Mutating a minibinder against a DNA gyrase inhibitory protein

A tryptophan on a strand of the target lay in the middle of the binding site, where the first helix and first strand of an 85-residue minibinder both reached it. The target was a DNA gyrase inhibitory protein from Gammaproteobacteria, possibly just one domain of it.

Target sequence: MNYEIKQEEKRTVAGFHLVGPWEQTVKKGFEQLMMWVDSKNIVPKEWVAVYYDNPDETPAEKLRCDTVVTVPGYFTLPENSEGVILTEITGGQYAVAGSSCSR

Starting binder: MTEEQKEILESLKENFLKLLEIFLEARRTNPEFKDVKQIPSIDLETGRLYFGVPDNEEAKKAVAEHLPKFLKAFKSIEEVVKKYR

A model of the two together, with the target as the first chain:
Amino acid sequence: MNYEIKQEEKRTVAGFHLVGPWEQTVKKGFEQLMMWVDSKNIVPKEWVAVYYDNPDETPAEKLRCDTVVTVPGYFTLPENSEGVILTEITGGQYAVAGSSCSR
Amino acid sequence: MTEEQKEILESLKENFLKLLEIFLEARRTNPEFKDVKQIPSIDLETGRLYFGVPDNEEAKKAVAEHLPKFLKAFKSIEEVVKKYR
């Protein structure tokens, strides 16, 4: 079980902001995101979900999330990117975990 | 959409929701998770899982204690990514 804590720089992200029950909006958000990156020939590196609320304290219809991909800092939104947000995820310390790529 | 893209999409949907459920359960039972940010991300190029940790030892320890559950959820995505690299 391997992990490390790494300092990461802030990262530019693009995707969709959604409001509603997360079981529905996370699915819809990644669907919209995949269609958008495919249609614009964007090759995503990181796929990210950001959750802004606590469902124990916030009604489901008011829950907020983002489904986004990381893009280069110079990235600008292409034509016909209606509804796509361009923003940053916070830099700071991250737990980085995963298996080795060896079999 | 290609078959590869469809498979990745379904894995993202399933596993991000699973990761969220695991994190919410951990936060309810471990007060040290209260300040851990919920920004899980997956790097498809390297197959790595990232999530934010406040800069304190209690949060780092809590992440380490729950990491096996997070890795179990992540393995489904990793298998899909390896198939299409």

All structures and binding effects described here were predicted by computation, and none was measured. Each step mutated the best design so far, called the reference, and was compared with it.

Step 1 changed E to M at position 45, in a binder loop. This binder was predicted to bind about as avidly as the reference. The glutamate had only grazed target K45, and the methionine found no lasting partner, so the charge seemed to matter little. The mutation was not kept.

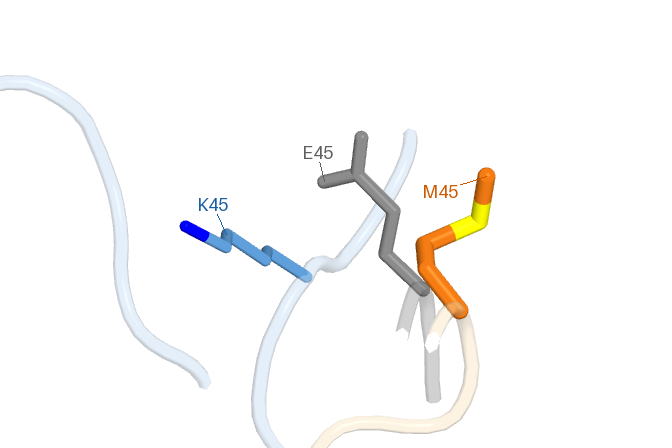
E to M at position 45 beside target K45, with the old side chain gray, the new one orange and the target's residues blue. Throughout, dashed lines are the polar contacts of just the one model drawn; some don't hold up in repeat predictions, and the text doesn't count them.

Step 2 changed F to E at position 51, in the binder's second strand. The computed outcome was flat for binding, and the reference stood. Both residues paired with target A95 through a backbone hydrogen bond, which does not require a particular side chain and may explain the tolerance.

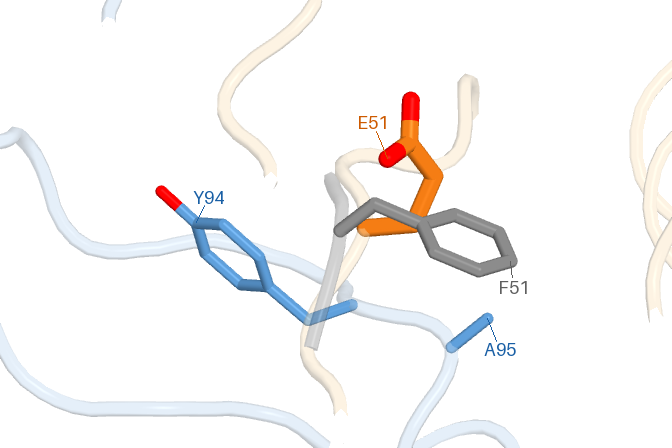
F to E at position 51, with target Y94 and A95.

Step 3 changed Y to K at position 50, in the same strand. This variant was a stronger binder in the prediction. The tyrosine had rested against target V96. The lysine kept that contact and added salt bridges to target E8 and E46, which probably outweighed the nearby positive charge of target R11. Lysine suits such a site because its hydrocarbon stem can cover a nonpolar residue while its tip reaches acids. The variant became the reference.

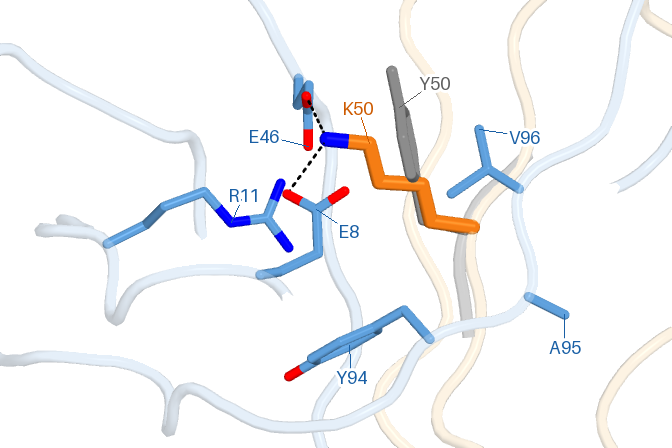
Y to K at position 50, with target E8, R11, E46 and V96.

Step 4 changed L to E at position 44, in the loop after the binder's first strand. The mutant was expected to bind as avidly as the reference. The leucine had touched the central tryptophan, target W47, whereas the glutamate made a backbone hydrogen bond to target K45. That nonpolar contact appeared replaceable, but the mutation was not kept.

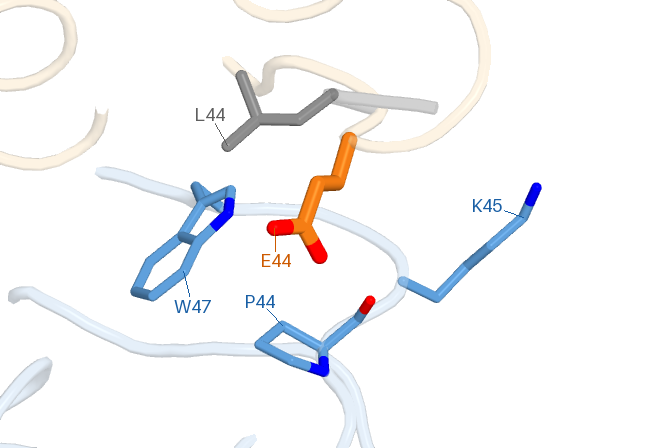
L to E at position 44, with target K45 and W47.

Step 5 changed L to I at position 17, in the binder's first helix. Computed binding was essentially unchanged, as was the reference. The leucine had lain against target V26 and K27, and the isoleucine met V26 and E23. Either isomer apparently covered this part of the target helix adequately.

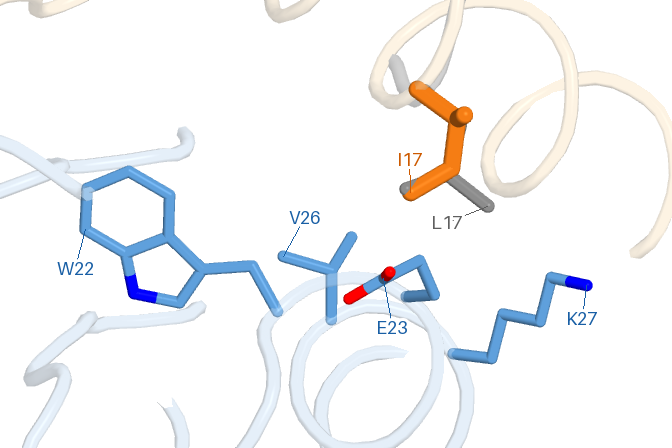
L to I at position 17, with target E23, V26 and K27.

Step 6 changed F to L at position 16, also in the first helix. The variant was predicted to be a far weaker binder and was discarded. The phenylalanine had spanned target F30, W47, V48 and A49, with a hydrogen bond involving backbone to target Y51. The leucine reached only F30, and other residues of the helix lost contact with target V26, M34 and D38. A large, flat ring seemed necessary to fill the space between the target's helix and strand.

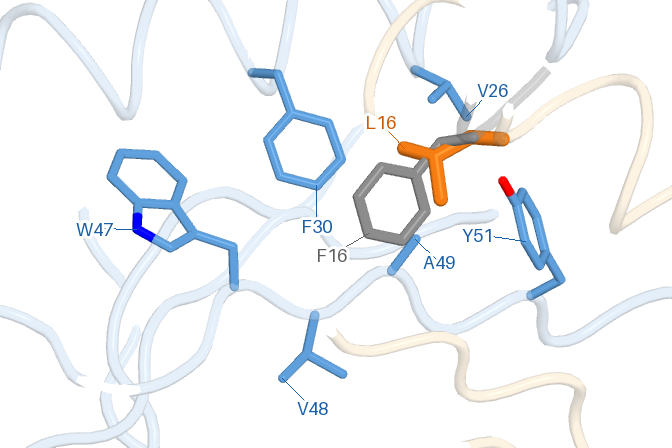
F to L at position 16, with target F30, W47, V48, A49 and Y51.

Step 7 changed K to F at position 37, in the loop before the binder's first strand. In the model, this binder bound about as avidly as the reference. The lysine had touched target V50 and Y52, while the phenylalanine made no persistent contact, suggesting that those interactions contributed little. The lysine stayed.

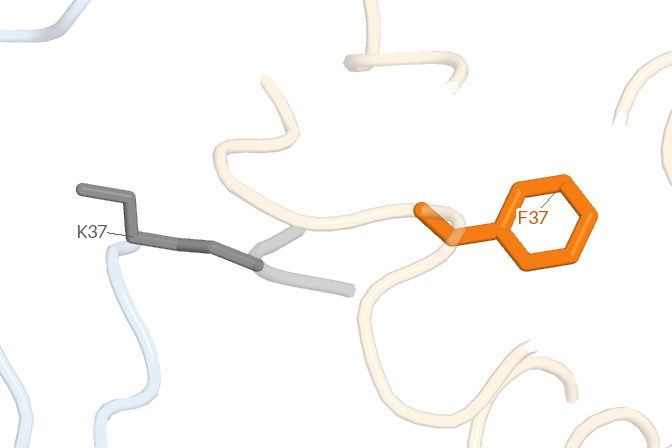
K to F at position 37, with the old binder laid onto the new pose and no target residue near enough to draw.

Step 8 combined K to R at position 13, R to Y at position 27 and K to R at position 50. The computed outcome was negative for binding, and all three were dropped. In the first helix, binder R13 gave up the lysine's contact with target K27 and its salt bridge to E31, lying against M34 and W47 instead. Binder Y27 kept a hydrogen bond to the backbone of target D53 but lost N54. Binder R50 preserved the salt bridges to target E8 and E46. The start of the helix also lost contacts with target M34 and D38, but no single mutation could be blamed.

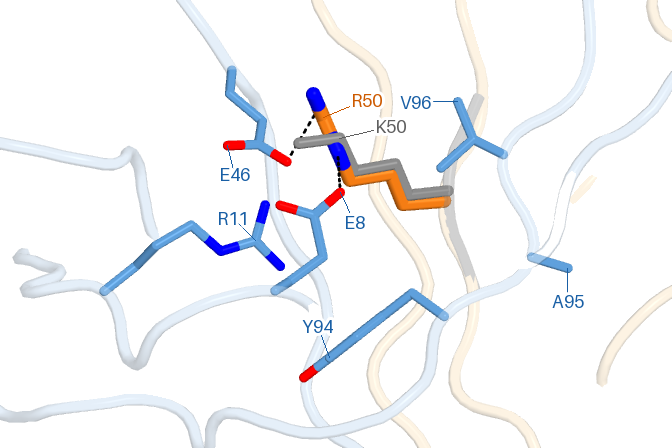
K to R at position 50, with target E8, R11, E46 and V96.

Step 9 combined K to P at position 37, R to Y at position 48 and L to I at position 71. This variant was predicted to be an equally effective binder and was not adopted. The proline lost target V50 and Y52, as phenylalanine had. In the second strand, the tyrosine touched target G98 where the arginine had touched V96. In the second helix, isoleucine met target M1 just as leucine had. The positions looked tolerant, although opposing effects could have cancelled.

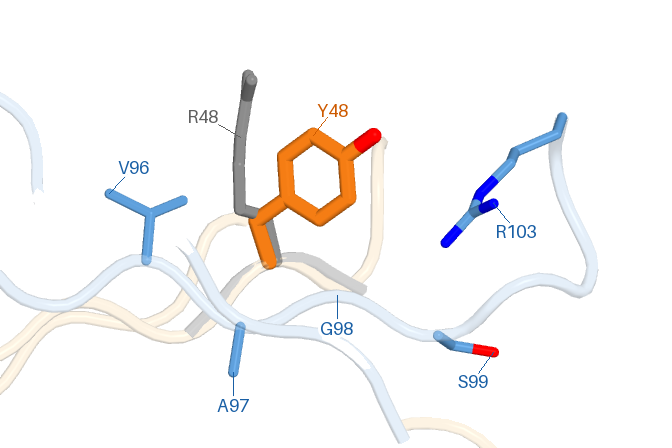
R to Y at position 48, with target V96, A97 and G98.

Step 10 made three mutations in the first helix: L to F at position 9, F to V at position 16 and L to I at position 20. The resulting binder was expected to bind far less avidly than the reference and was discarded. Binder F9 kept target F30 and M34 and exchanged E31 for W47, while binder I20 retained target W22 and Y51. Binder V16 reached only target V26 and F30, losing the strand entirely. Step 6 made the missing ring the likeliest cause, though this step did not isolate it.

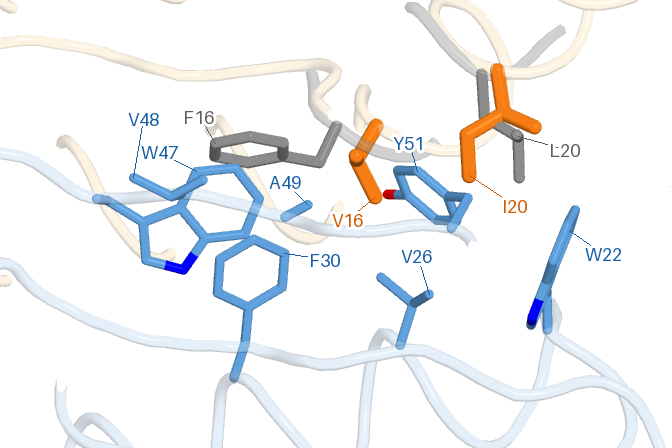
F to V at position 16 and L to I at position 20, with target W22, V26, F30, W47 and Y51.

Step 11 changed L to T at position 71, in the second helix. The calculation showed no clear effect on binding, and the leucine stayed. The smaller, more polar threonine still touched target M1, so this contact did not seem to need a large hydrophobic group.

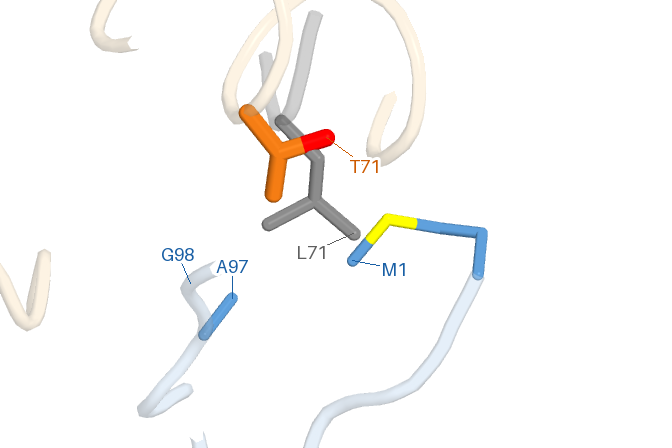
L to T at position 71, with target M1, A97 and G98.

Step 12 changed L to N at position 24, in the first helix. The variant was modelled as a stronger binder and became the reference. The leucine had rested against target P55, which the asparagine only brushed. Elsewhere, binder K34 gained a hydrogen bond involving backbone to target N54, and binder D55 met target Q93, while other contacts disappeared. A polar amide may have suited this acidic target loop better, but the contacts did not clearly explain the gain.

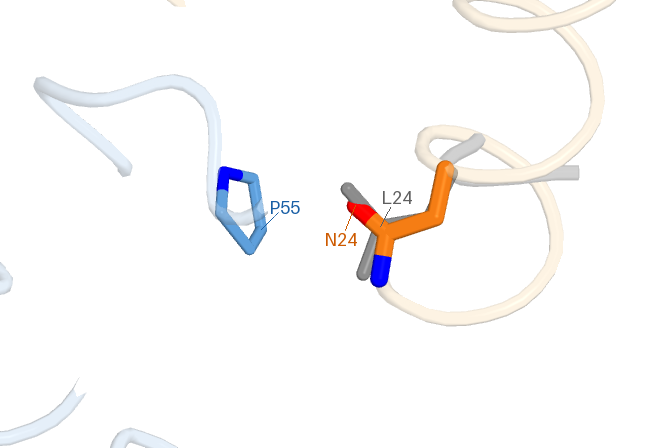
L to N at position 24, with target P55.

Step 13 combined L to A at position 20, Q to F at position 38 and G to S at position 52. This binder was predicted to bind more avidly than the reference and replaced it. Despite its small size, binder A20 still touched target W22 and Y51. Binder F38, in a loop, kept the glutamine's backbone hydrogen bond and contact with target Y51. In the second strand, binder S52 lay against target Y94, which the glycine had scarcely reached. Binder L17 gained target W22 and E23, while binder K13 lost its salt bridge to target E31. The smaller alanine might have let the helix settle differently, but the credit belonged to the three mutations together.

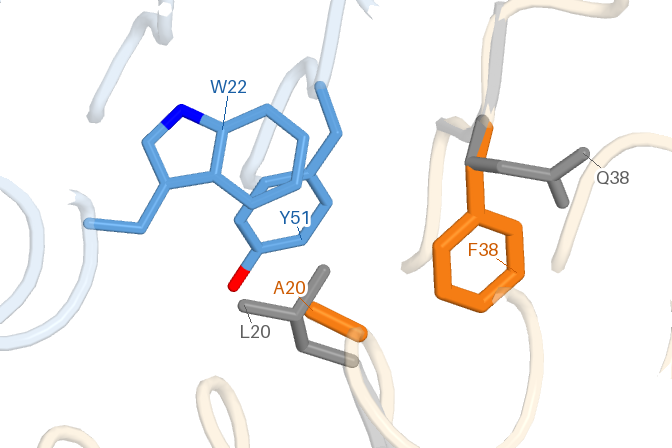
Q to F at position 38 and L to A at position 20, with target W22 and Y51.

Step 14 changed F to V at position 51. The computed effect on binding was negative, and the phenylalanine stayed. The valine preserved the backbone hydrogen bond to target A95 but lost the close contact that phenylalanine made with it in this reference. Since glutamate had been tolerated in step 2, the side chain may have mattered only in the newer design, or valine may have been a particularly poor fit. The contacts did not settle the question.

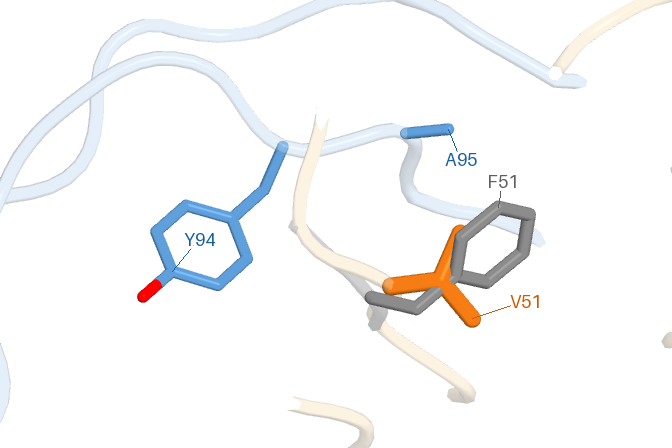
F to V at position 51, with target Y94 and A95.

Step 15 changed L to M at position 12, in the first helix. The variant was an equally effective binder by prediction and was not kept. The leucine had touched target F30 and W47, and the methionine touched only W47. A flexible nonpolar chain against the tryptophan was apparently enough.

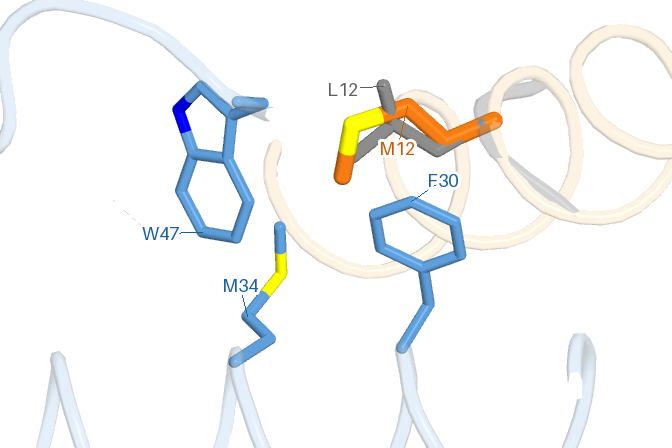
L to M at position 12, with target F30, M34 and W47.

Step 16 changed K to Y at position 50, restoring the starting residue. The binder was expected to bind less avidly than the reference, so the lysine stayed. The tyrosine still touched target E8 and V96 but could not form the salt bridges to E8 and E46. This mirrored step 3 and supported the inference that the positive charge was useful.

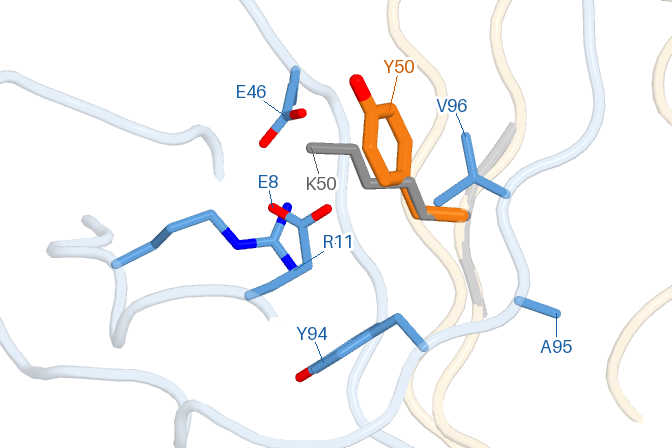
K to Y at position 50, with target E8, R11, E46 and V96.

Step 17 changed Q to N at position 5, near the start of the first helix. The computed outcome was neutral for binding, and the reference stood. The shorter amide kept contact with target M34 but lost the hydrogen bond to D38. That bond was probably worth little, as is common where water can substitute.

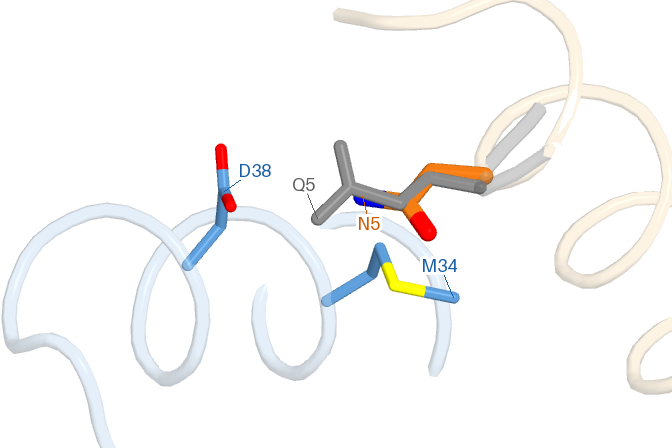
Q to N at position 5, with target M34 and D38.

Step 18 changed L to V at position 67, in the second helix. The variant was predicted to be as good a binder as the reference and was not adopted. Both side chains touched target Y3, so the extra length of leucine seemed unimportant.

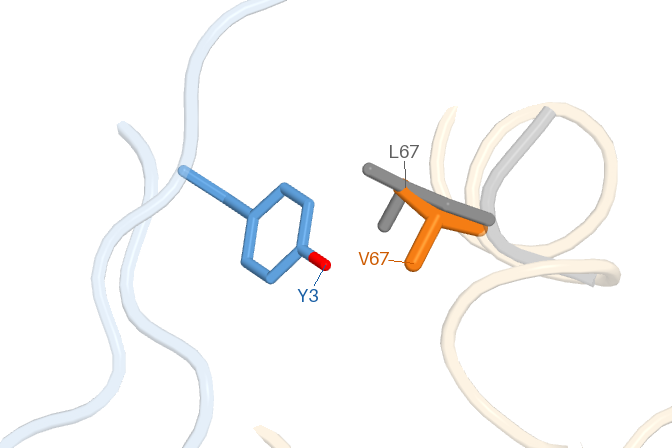
L to V at position 67, with target Y3.

Step 19 changed L to M at position 71. This binder was modelled to bind about as avidly as the reference, which was retained. The methionine kept target M1 and also reached A97. As with threonine, the position appeared insensitive to the exact side chain.

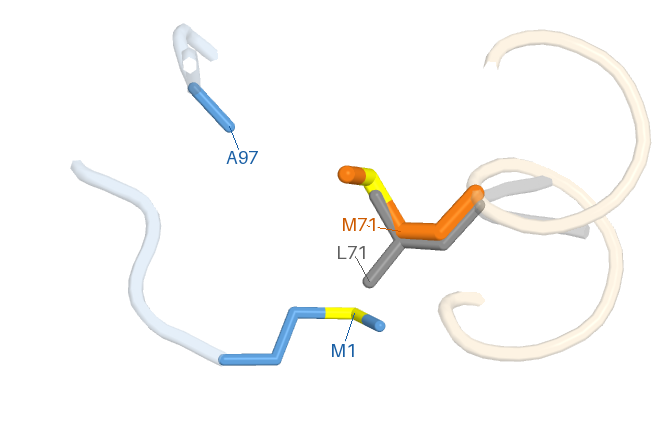
L to M at position 71, with target M1 and A97.

The best design overall came from step 13 and carried A20, N24, F38, K50 and S52. It was predicted to bind far better than the starting binder, and its interface was modelled with confidence.

Final binder: MTEEQKEILESLKENFLKLAEIFNEARRTNPEFKDVKFIPSIDLETGRLKFSVPDNEEAKKAVAEHLPKFLKAFKSIEEVVKKYR

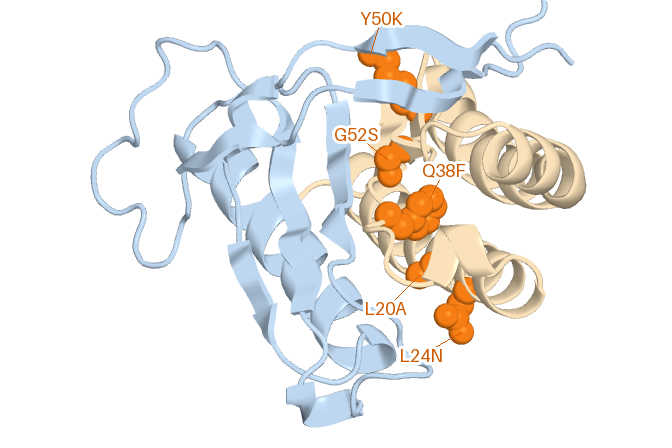
The whole final complex, with the target pale blue, the binder pale orange and the side chains that differ from the start as orange spheres.

The predictions favored a binder that paired its backbone with two target strands, through binder positions 38, 40 and 42 along target W47 to Y51, and positions 49, 51 and 53 along target Q93 to A97. Among side chains, they most clearly favored phenylalanine at binder position 16, bridging target F30 and the strand around V48 and A49, with nonpolar neighbors at 9, 12 and 17. They also favored lysine at binder position 50, facing target E8 and E46, and asparagine over leucine at 24, where it hydrogen-bonded to target D56 in the final model. Alanine at 20, phenylalanine at 38 and serine at 52 were supported only as a set.

The changes to avoid were a smaller aliphatic residue at binder position 16, a return to tyrosine at 50, valine at 51, and the combination of R13, Y27 and R50. Binder positions 5, 37, 44, 45, 67 and 71 accepted the substitutions tried with little predicted gain or loss.